The target was a bacterial mannitol repressor, possibly a single domain of the full protein, with the sequence: MEDKNRFILKGKAVDRYFDLNDSLMEFHKLFTYESKDDRTIAILGGTFLEMILEHILYAFFPEDEKEVEEMMLFNQPLGNFSGKIKMCYCLGLIDKVIKDDLNLVRKIRNEFAHNLYASFENDKLKSWCLALKWHRVLISSTPPLEANARDYFRVGVNSLIMHLNGCVSIARAEKRTIKNDF

The binding site lay mainly on helices of the target and extended onto neighbouring loops. The starting binder was a 66-residue miniprotein of two helices joined by a loop, with the sequence: MSEEERRERLRERLRERLHERQERYLEREFGRREDAFGSRDPVFRELNDELEDIVAEEIVNIRFRE

Predicted structure:
């Protein structure tokens, strides 16, 4: 018996829902444990997390695709990772722990984007990776003693993806409506 | 017990812990909302289960790195 919940999505929202699922599958083909290039790992991880935040915001904002897309343009409030993190947090769509970890991922991605010699062995990058803590809250276990900075980053990103996928669904249930009565 | 058996047992334990905590979180959030579409959508559930597997496998690979 089909329940009422499967009729909540309409039009563009349905397309975005399935687009996210397809994007997650393609991402994991590229973000495999076998991938050894630090820069690729950092940039893919950061870029994909930013994309999920975009999905969260589309799920929450009113059904006015043009207005929301305009906010996502380069020099607009939601045109960068930092702005999306702040917006999701201030709207109550992500917790403080998630915000702090996303900001660490953003800093790590940015360092790899702007520093030719960046690697997970750099002291600053290593320190940011070891500061990631969402997976600790979710799993209640310490990382293996053998874990290095790259491992912290990979587990951190995958744990964030798992959590944020749920946030998209929750944001959709709280979607704002357009005010037209005045 | 073989290494392969130890890997599988750890992975199963991690998946169970991840699943329990994720289910508790999702039930709490959707229980506070009257719209439960995401919670009961088979596509969402399958994707969420796959993501739990991915996290567990990452931890296993770290523990059993060659």
């Amino acid at each position: 018996m089909e329940d009422k919940n499967r009729f909540i999505l309409k039009g563009k929202a349905v397309d975005r829902y399935f687009d996210l699922n397809d994007s997650l599958m393609e991402f994991h083909k590229l973000f495999t444990y076998e991938s050894k290039d630090d820069r690729t790992i950092a940039i893919l991880g950061g870029t994909f997390l930013e994309m999920i935040l975009e999905h969260i915001l589309y799920a929450f904002f009113p059904e006015d695709e043009k207005e929301v897309e305009e906010m996502m343009l380069f020099n607009q409030p939601l045109g960068n990772f930092s702005g999306k993190i702040k917006m999701c947090y201030c709207l109550g769509l992500i917790d403080k722990v998630i915000k702090d970890d996303l900001n660490l991922v953003r800093k790590i991605r940015n360092e790899f984007a702007h520093n030719l010699y960046a690697s997970f062995e750099n002291d600053k990058l290593k320190s940011w990776c070891l500061a990631l803590k969402w997976h600790r809250v979710l799993i209640s276990s310490t990382p293996p003693l053998e874990a290095n900075a790259r491992d912290y980053f990979r587990v951190g990103v995958n744990s964030l993806i798992m959590h944020l996928n749920g946030c998209v669904s929750i944001a959709r249930a709280e979607k704002r409506t357009i005010k037209n009565d005045f | 017990m073989s290494e392969e058996e130890r890997r599988e047992r750890l992975r199963e334990r991690l998946r169970e812990r991840l699943h329990e905590r994720q289910e508790r979180y999702l039930e709490r959030e959707f229980g506070r909302r009257e719209d439960a579409f995401g919670s009961r959508d088979p596509v969402f559930r399958e994707l969420n289960d796959e993501l739990e597997d991915i996290v567990a496998e990452e931890i296993v690979n770290i523990r059993f790195r060659e």

All structures and binding outcomes described here were predicted by computation, and none was measured. Each design introduced one replacement into the parent sequence, meaning the best binder found up to that point, and was compared with it.

The first design carried Arg21→His in the binder's first helix, where the arginine lay against target Leu138 and Ile139 and formed a hydrogen bond to the Leu138 backbone. Predicted affinity was essentially unchanged, and the parent sequence was retained. The histidine touched target Val137 and Leu138 and bonded to the Val137 backbone instead. This may have been an adequate substitute, although binder Gln22 lost its hydrogen bond to target Met162 and binder Glu58 its packing against target Arg154.

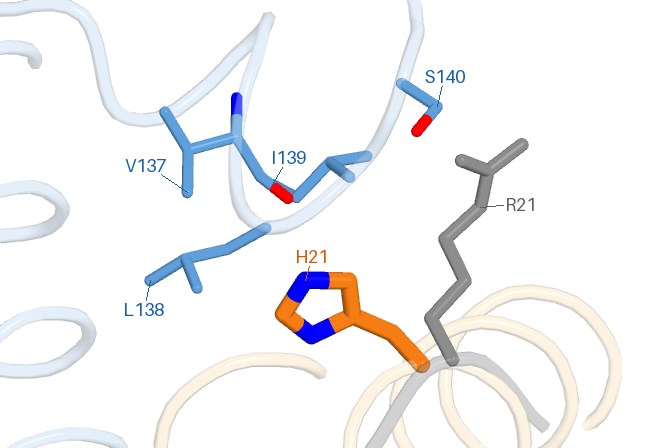
Arg21→His beside target Val137, Leu138 and Ile139, with the old side chain in gray, the new one in orange and target residues in blue. Here and below, any dashes link polar atoms that lie close in one sampled model; the text counts only contacts that most of the models share.

Glu46→Gln altered a residue of the second helix that had no persistent contact with the target. The design was neither a better nor a poorer predicted binder and was not kept. The glutamine also stayed clear of the target, suggesting that this charge mattered little to the interface.

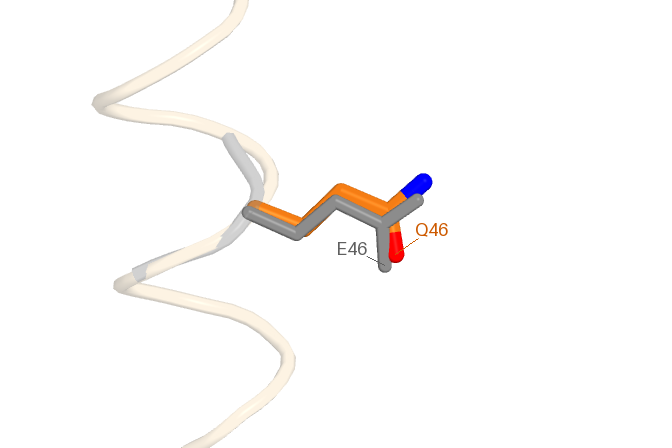
Glu46→Gln, with no target residue close enough to be drawn.

In the first helix, Arg17→Asn replaced a side chain that only grazed target Ile139, Ser140 and Ser141. Predicted binding stayed about the same, so the parent sequence stood. The asparagine made no lasting contact, while binder Phe37 gained one with target Arg172. The arginine apparently contributed little in this background.

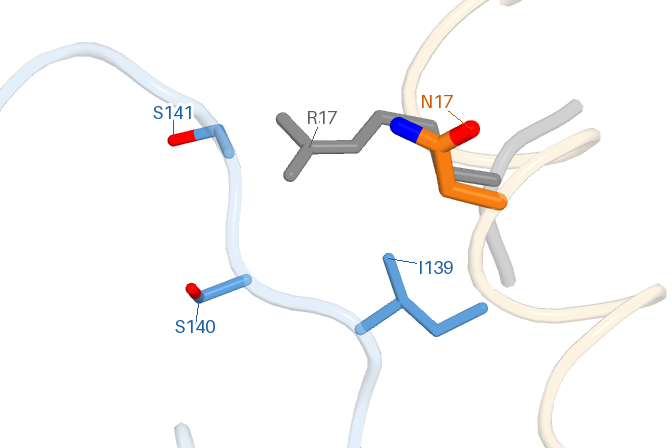
Arg17→Asn near target Ile139, Ser140 and Ser141.

Leu47→Tyr changed a second-helix residue that rested on target Asn21 and Leu24. The replacement was predicted to weaken binding. The tyrosine touched target Leu24 and Met25 but not Asn21, and contacts shifted around binder Phe30 and Phe37, perhaps because the bulkier ring disturbed the seating of the binder.

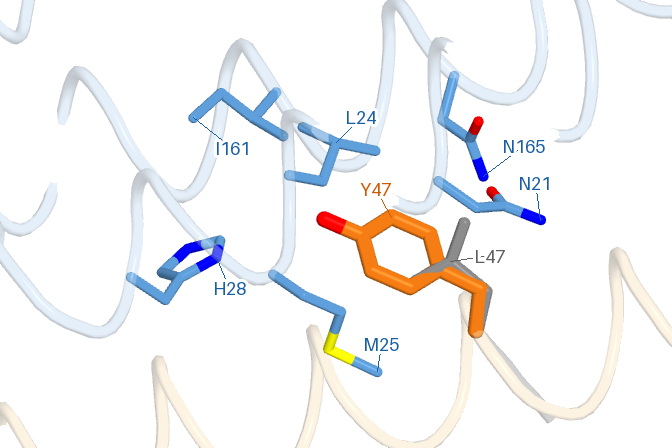
Leu47→Tyr with target Asn21, Leu24, Met25 and His28.

One turn further along, Leu51→Arg replaced a leucine nestled against target Ile161, Met162 and Asn165. Predicted affinity decreased. The arginine kept the contacts with Ile161 and Met162 and reached target Leu24 in place of Asn165, which probably left its charge poorly solvated among nonpolar side chains.

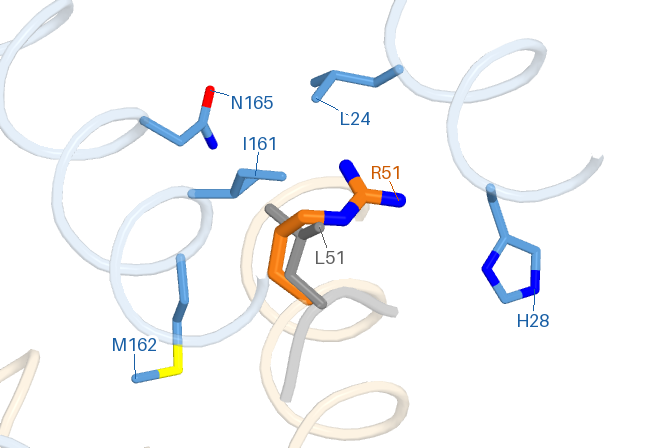
Leu51→Arg among target Leu24, Ile161, Met162 and Asn165.

Leu51→Ala shortened the same side chain, the partner of target Ile161, Met162 and Asn165, to a methyl group. This design was a poorer predicted binder than the parent sequence. Alanine reached only Met162, suggesting that the position needed sufficient bulk as well as hydrophobicity.

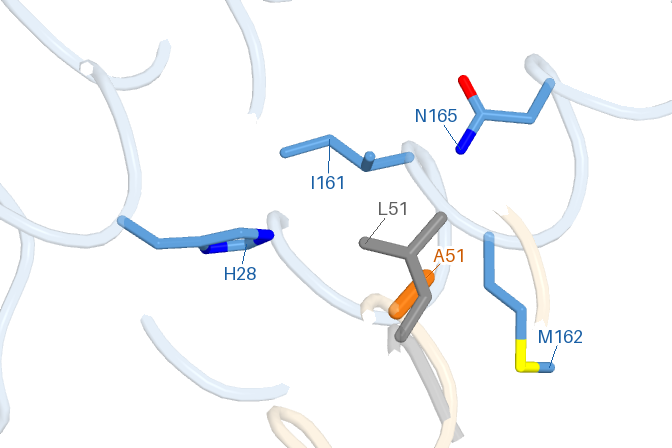
Leu51→Ala facing target Ile161, Met162 and Asn165.

Leu51→Glu introduced an acidic side chain where the leucine had met that same patch. Predicted affinity decreased sharply. The binder could not be placed reliably on the target, so no new contacts could be assigned. The cost of stripping water from a carboxylate in a largely nonpolar site was a plausible cause.

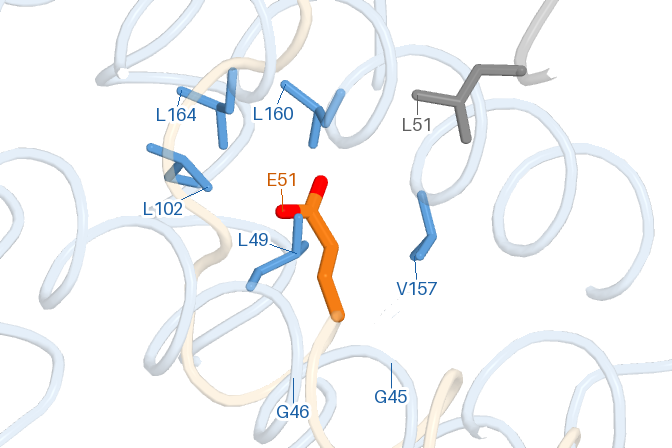
Leu51→Glu laid onto the parent's pose, with target Gly45, Gly46, Leu49, Leu102, Val157, Leu160 and Leu164.

Near the end of the second helix, Ile62→Phe replaced a residue that sat against target Pro144, Ala147 and Asp151. It was predicted to impair binding severely. No dependable bound arrangement emerged, and it could only be inferred that the rigid ring was too large for the space beside the target loop.

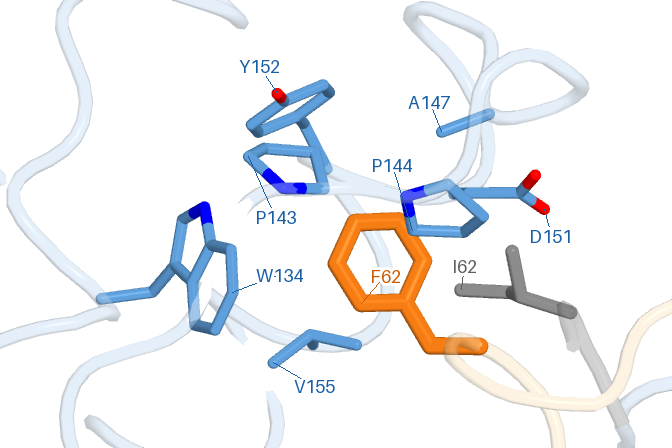
Ile62→Phe with target Trp134, Pro144, Ala147 and Asp151.

Ile62→Lys put a flexible, positively charged side chain where the isoleucine had touched target Pro144, Ala147 and Asp151. The result was a much poorer predicted binder, again without a well-defined complex. Although lysine can pair with aspartate, the two replacements at this position suggested a preference for a compact nonpolar residue.

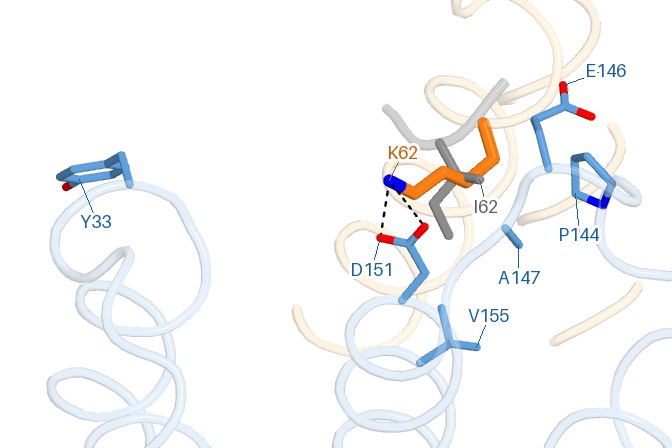
Ile62→Lys near target Pro144, Glu146, Ala147 and Asp151.

The next design carried Ile54→Glu, at a second-helix position that leaned on target His28. Binding was predicted to weaken. The glutamate still touched His28, so the contacts alone did not explain the loss, though a charged group may have been less suited to covering the ring.

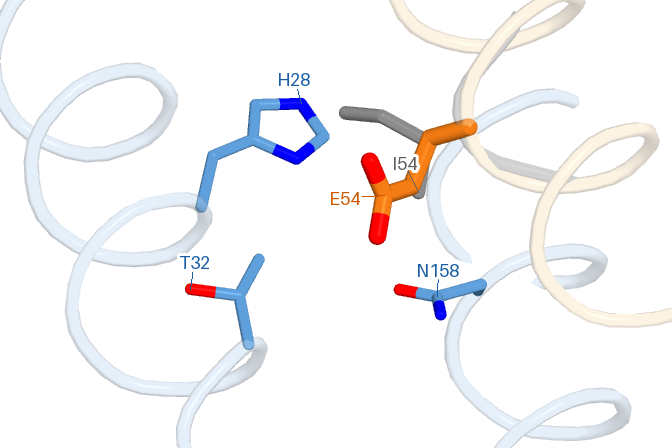
Ile54→Glu beside target His28, Thr32 and Asn158.

Leu47→Ile exchanged the leucine on target Asn21 and Leu24 for its β-branched isomer. The replacement was predicted to strengthen binding, and this design became the parent sequence. The isoleucine retained those contacts and added target Met25. Elsewhere, binder Phe37 reached target Phe7, and the backbone of binder Phe44 lost its hydrogen bond to target Tyr17. The altered branching probably fitted this surface better, reaching Met25 without giving up Asn21 as tyrosine had.

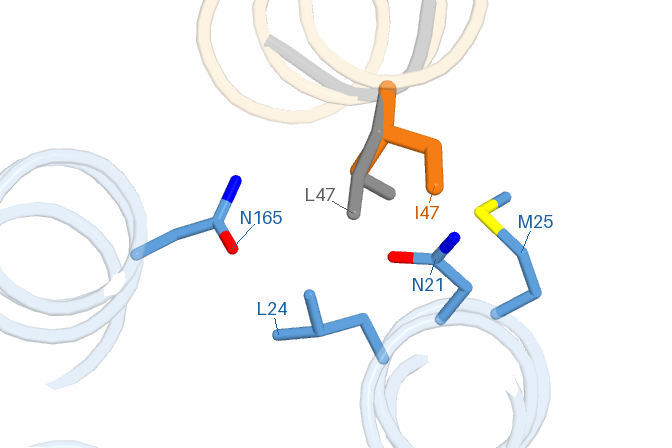
Leu47→Ile with target Asn21, Leu24, Met25 and Asn165.

Arg63→Tyr changed a residue at the end of the second helix that brushed target Pro144 and Glu146. Relative to the new parent sequence, predicted affinity decreased. The tyrosine settled on Pro144 and binder Leu51 gained target His28, but binder Phe44 parted from target Ser169 and binder Ile47 from target Met25. The local gain may have come at the expense of fit at the other end of the helix.

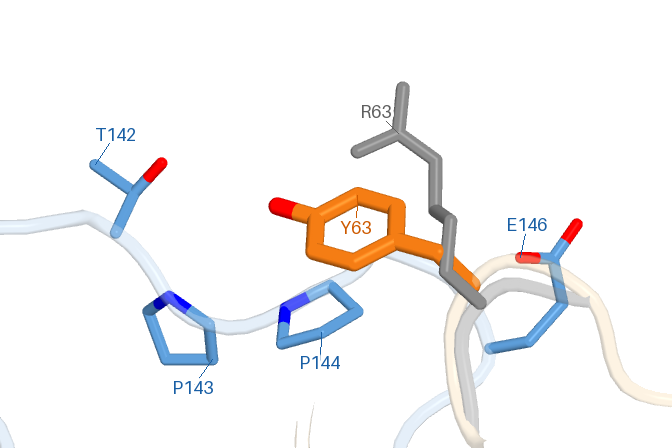
Arg63→Tyr beside target Thr142, Pro143, Pro144 and Glu146.

Glu58→Gln substituted an amide for a second-helix carboxylate that lay against target Arg154 and formed a salt bridge with it. This was predicted to weaken binding greatly. The glutamine instead touched target Val155 and Asn158, forming a hydrogen bond to the latter, and binder Asn61 lost contact with target Tyr33. Because glutamate and glutamine are similar in size, the missing charge pair was the likeliest explanation.

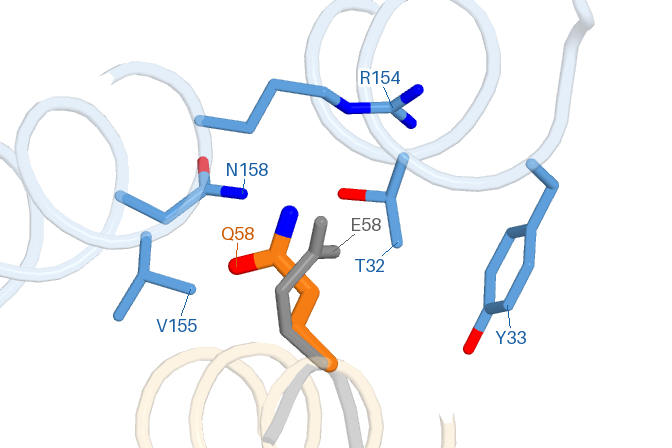
Glu58→Gln with target Tyr33, Arg154, Val155 and Asn158.

Phe44→Tyr added a hydroxyl to a ring early in the second helix that covered target Asn165, Gly166 and Ser169. The design was a poorer predicted binder. The tyrosine kept Asn165 and Gly166 but not Ser169. Contacts appeared elsewhere, including a hydrogen bond from binder Tyr25 to target His163, while others with target Met25 and Asn158 disappeared. Accommodating the hydroxyl may have shifted the helix.

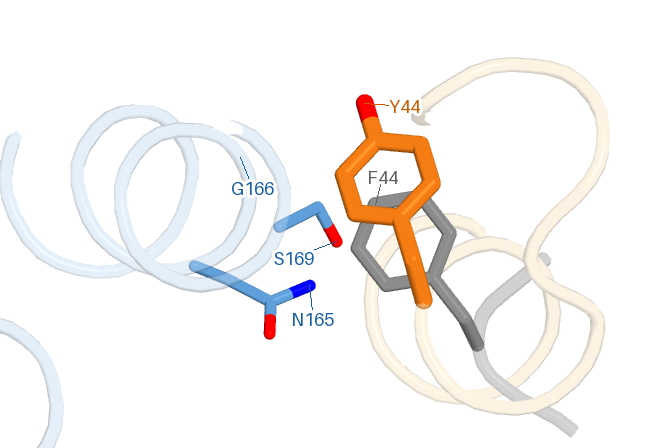
Phe44→Tyr against target Asn165, Gly166 and Ser169.

Arg17→Asn was then made in the parent sequence containing Ile47, where the arginine had only marginal contact with target Ser140. Here it was predicted to impair binding. The asparagine formed a hydrogen bond to Ser140, but binder Ile47 lost target Leu24 and Met25, and binder Ile54 lost target Asn158. Given the earlier neutral result, the effect seemed to depend on the background, possibly through this distant packing.

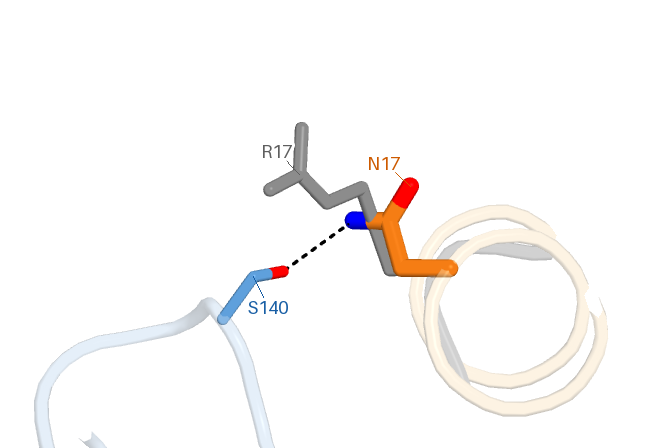
Arg17→Asn beside target Ser140.

Leu51→Glu was also made in this background, in which the leucine still met target Ile161, Met162 and Asn165. A large decrease in predicted affinity followed, and the binder's placement was uncertain. This agreed with the inference that the patch accommodated charge poorly.

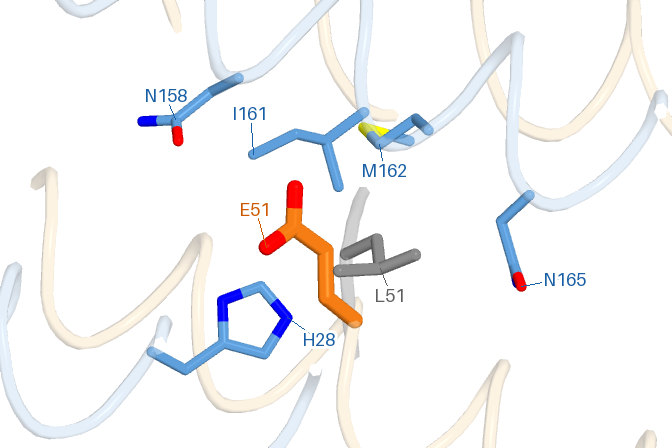
Leu51→Glu with target His28, Ile161, Met162 and Asn165.

Tyr25→Trp changed a first-helix aromatic residue that lay on target His163 and Ile170. Predicted affinity increased, and the replacement was kept. The tryptophan preserved those contacts and extended over target Gly166 and Cys167, while binder Ile62 gained target Glu146. Glycine leaves a shallow hollow on a helix surface, which the broader indole probably covered more completely.

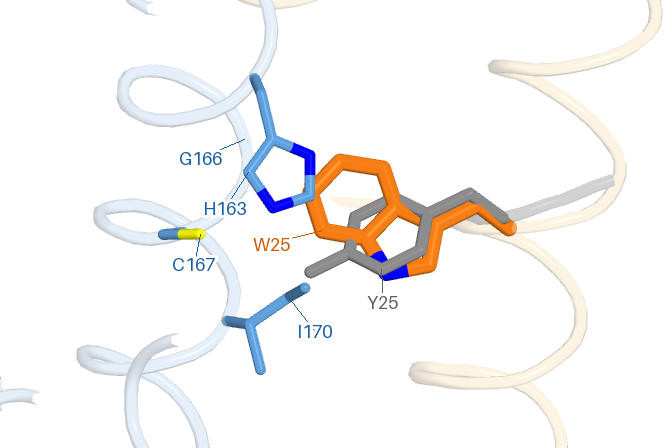
Tyr25→Trp against target His163, Gly166, Cys167 and Ile170.

The best design overall combined Leu47→Ile and Tyr25→Trp. It was a far better predicted binder than the starting design, had a confidently modelled interface, and had the sequence: MSEEERRERLRERLRERLHERQERWLEREFGRREDAFGSRDPVFREINDELEDIVAEEIVNIRFRE

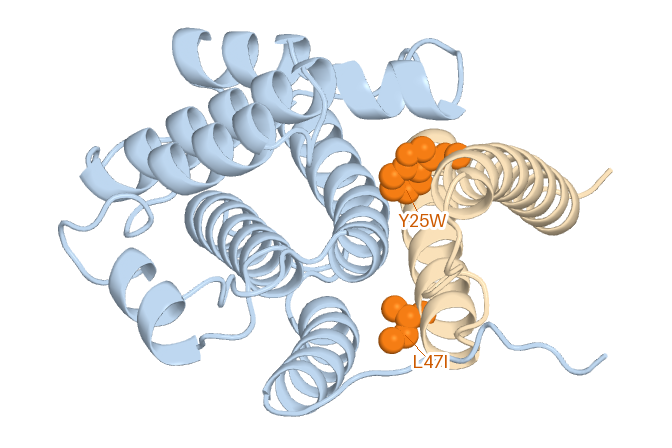
The whole final complex, with the target in pale blue, the binder in pale orange and the side chains from Leu47→Ile and Tyr25→Trp as orange spheres.

Taken together, the predictions favored a binder whose second helix presented closely fitted nonpolar side chains: phenylalanine at position 44 over target Asn165, Gly166 and Ser169, isoleucine at 47 across Asn21, Leu24 and Met25, leucine at 51 against Ile161 and Met162, isoleucine at 54 on His28, and isoleucine at 62 beside Pro144 and Ala147. They also favored a negative charge at binder position 58 to pair with target Arg154, and a broad aromatic ring at position 25 to span the target surface from His163 to Ile170. Binder positions 21 and 46 each tolerated the replacement tried, whereas arginine was best retained at 17 and 63 once Ile47 was present. The changes most strongly disfavored were an acid at 51, phenylalanine or lysine at 62, and neutralization of 58, followed by arginine or alanine at 51, an acid at 54, and tyrosine at 44 or 47.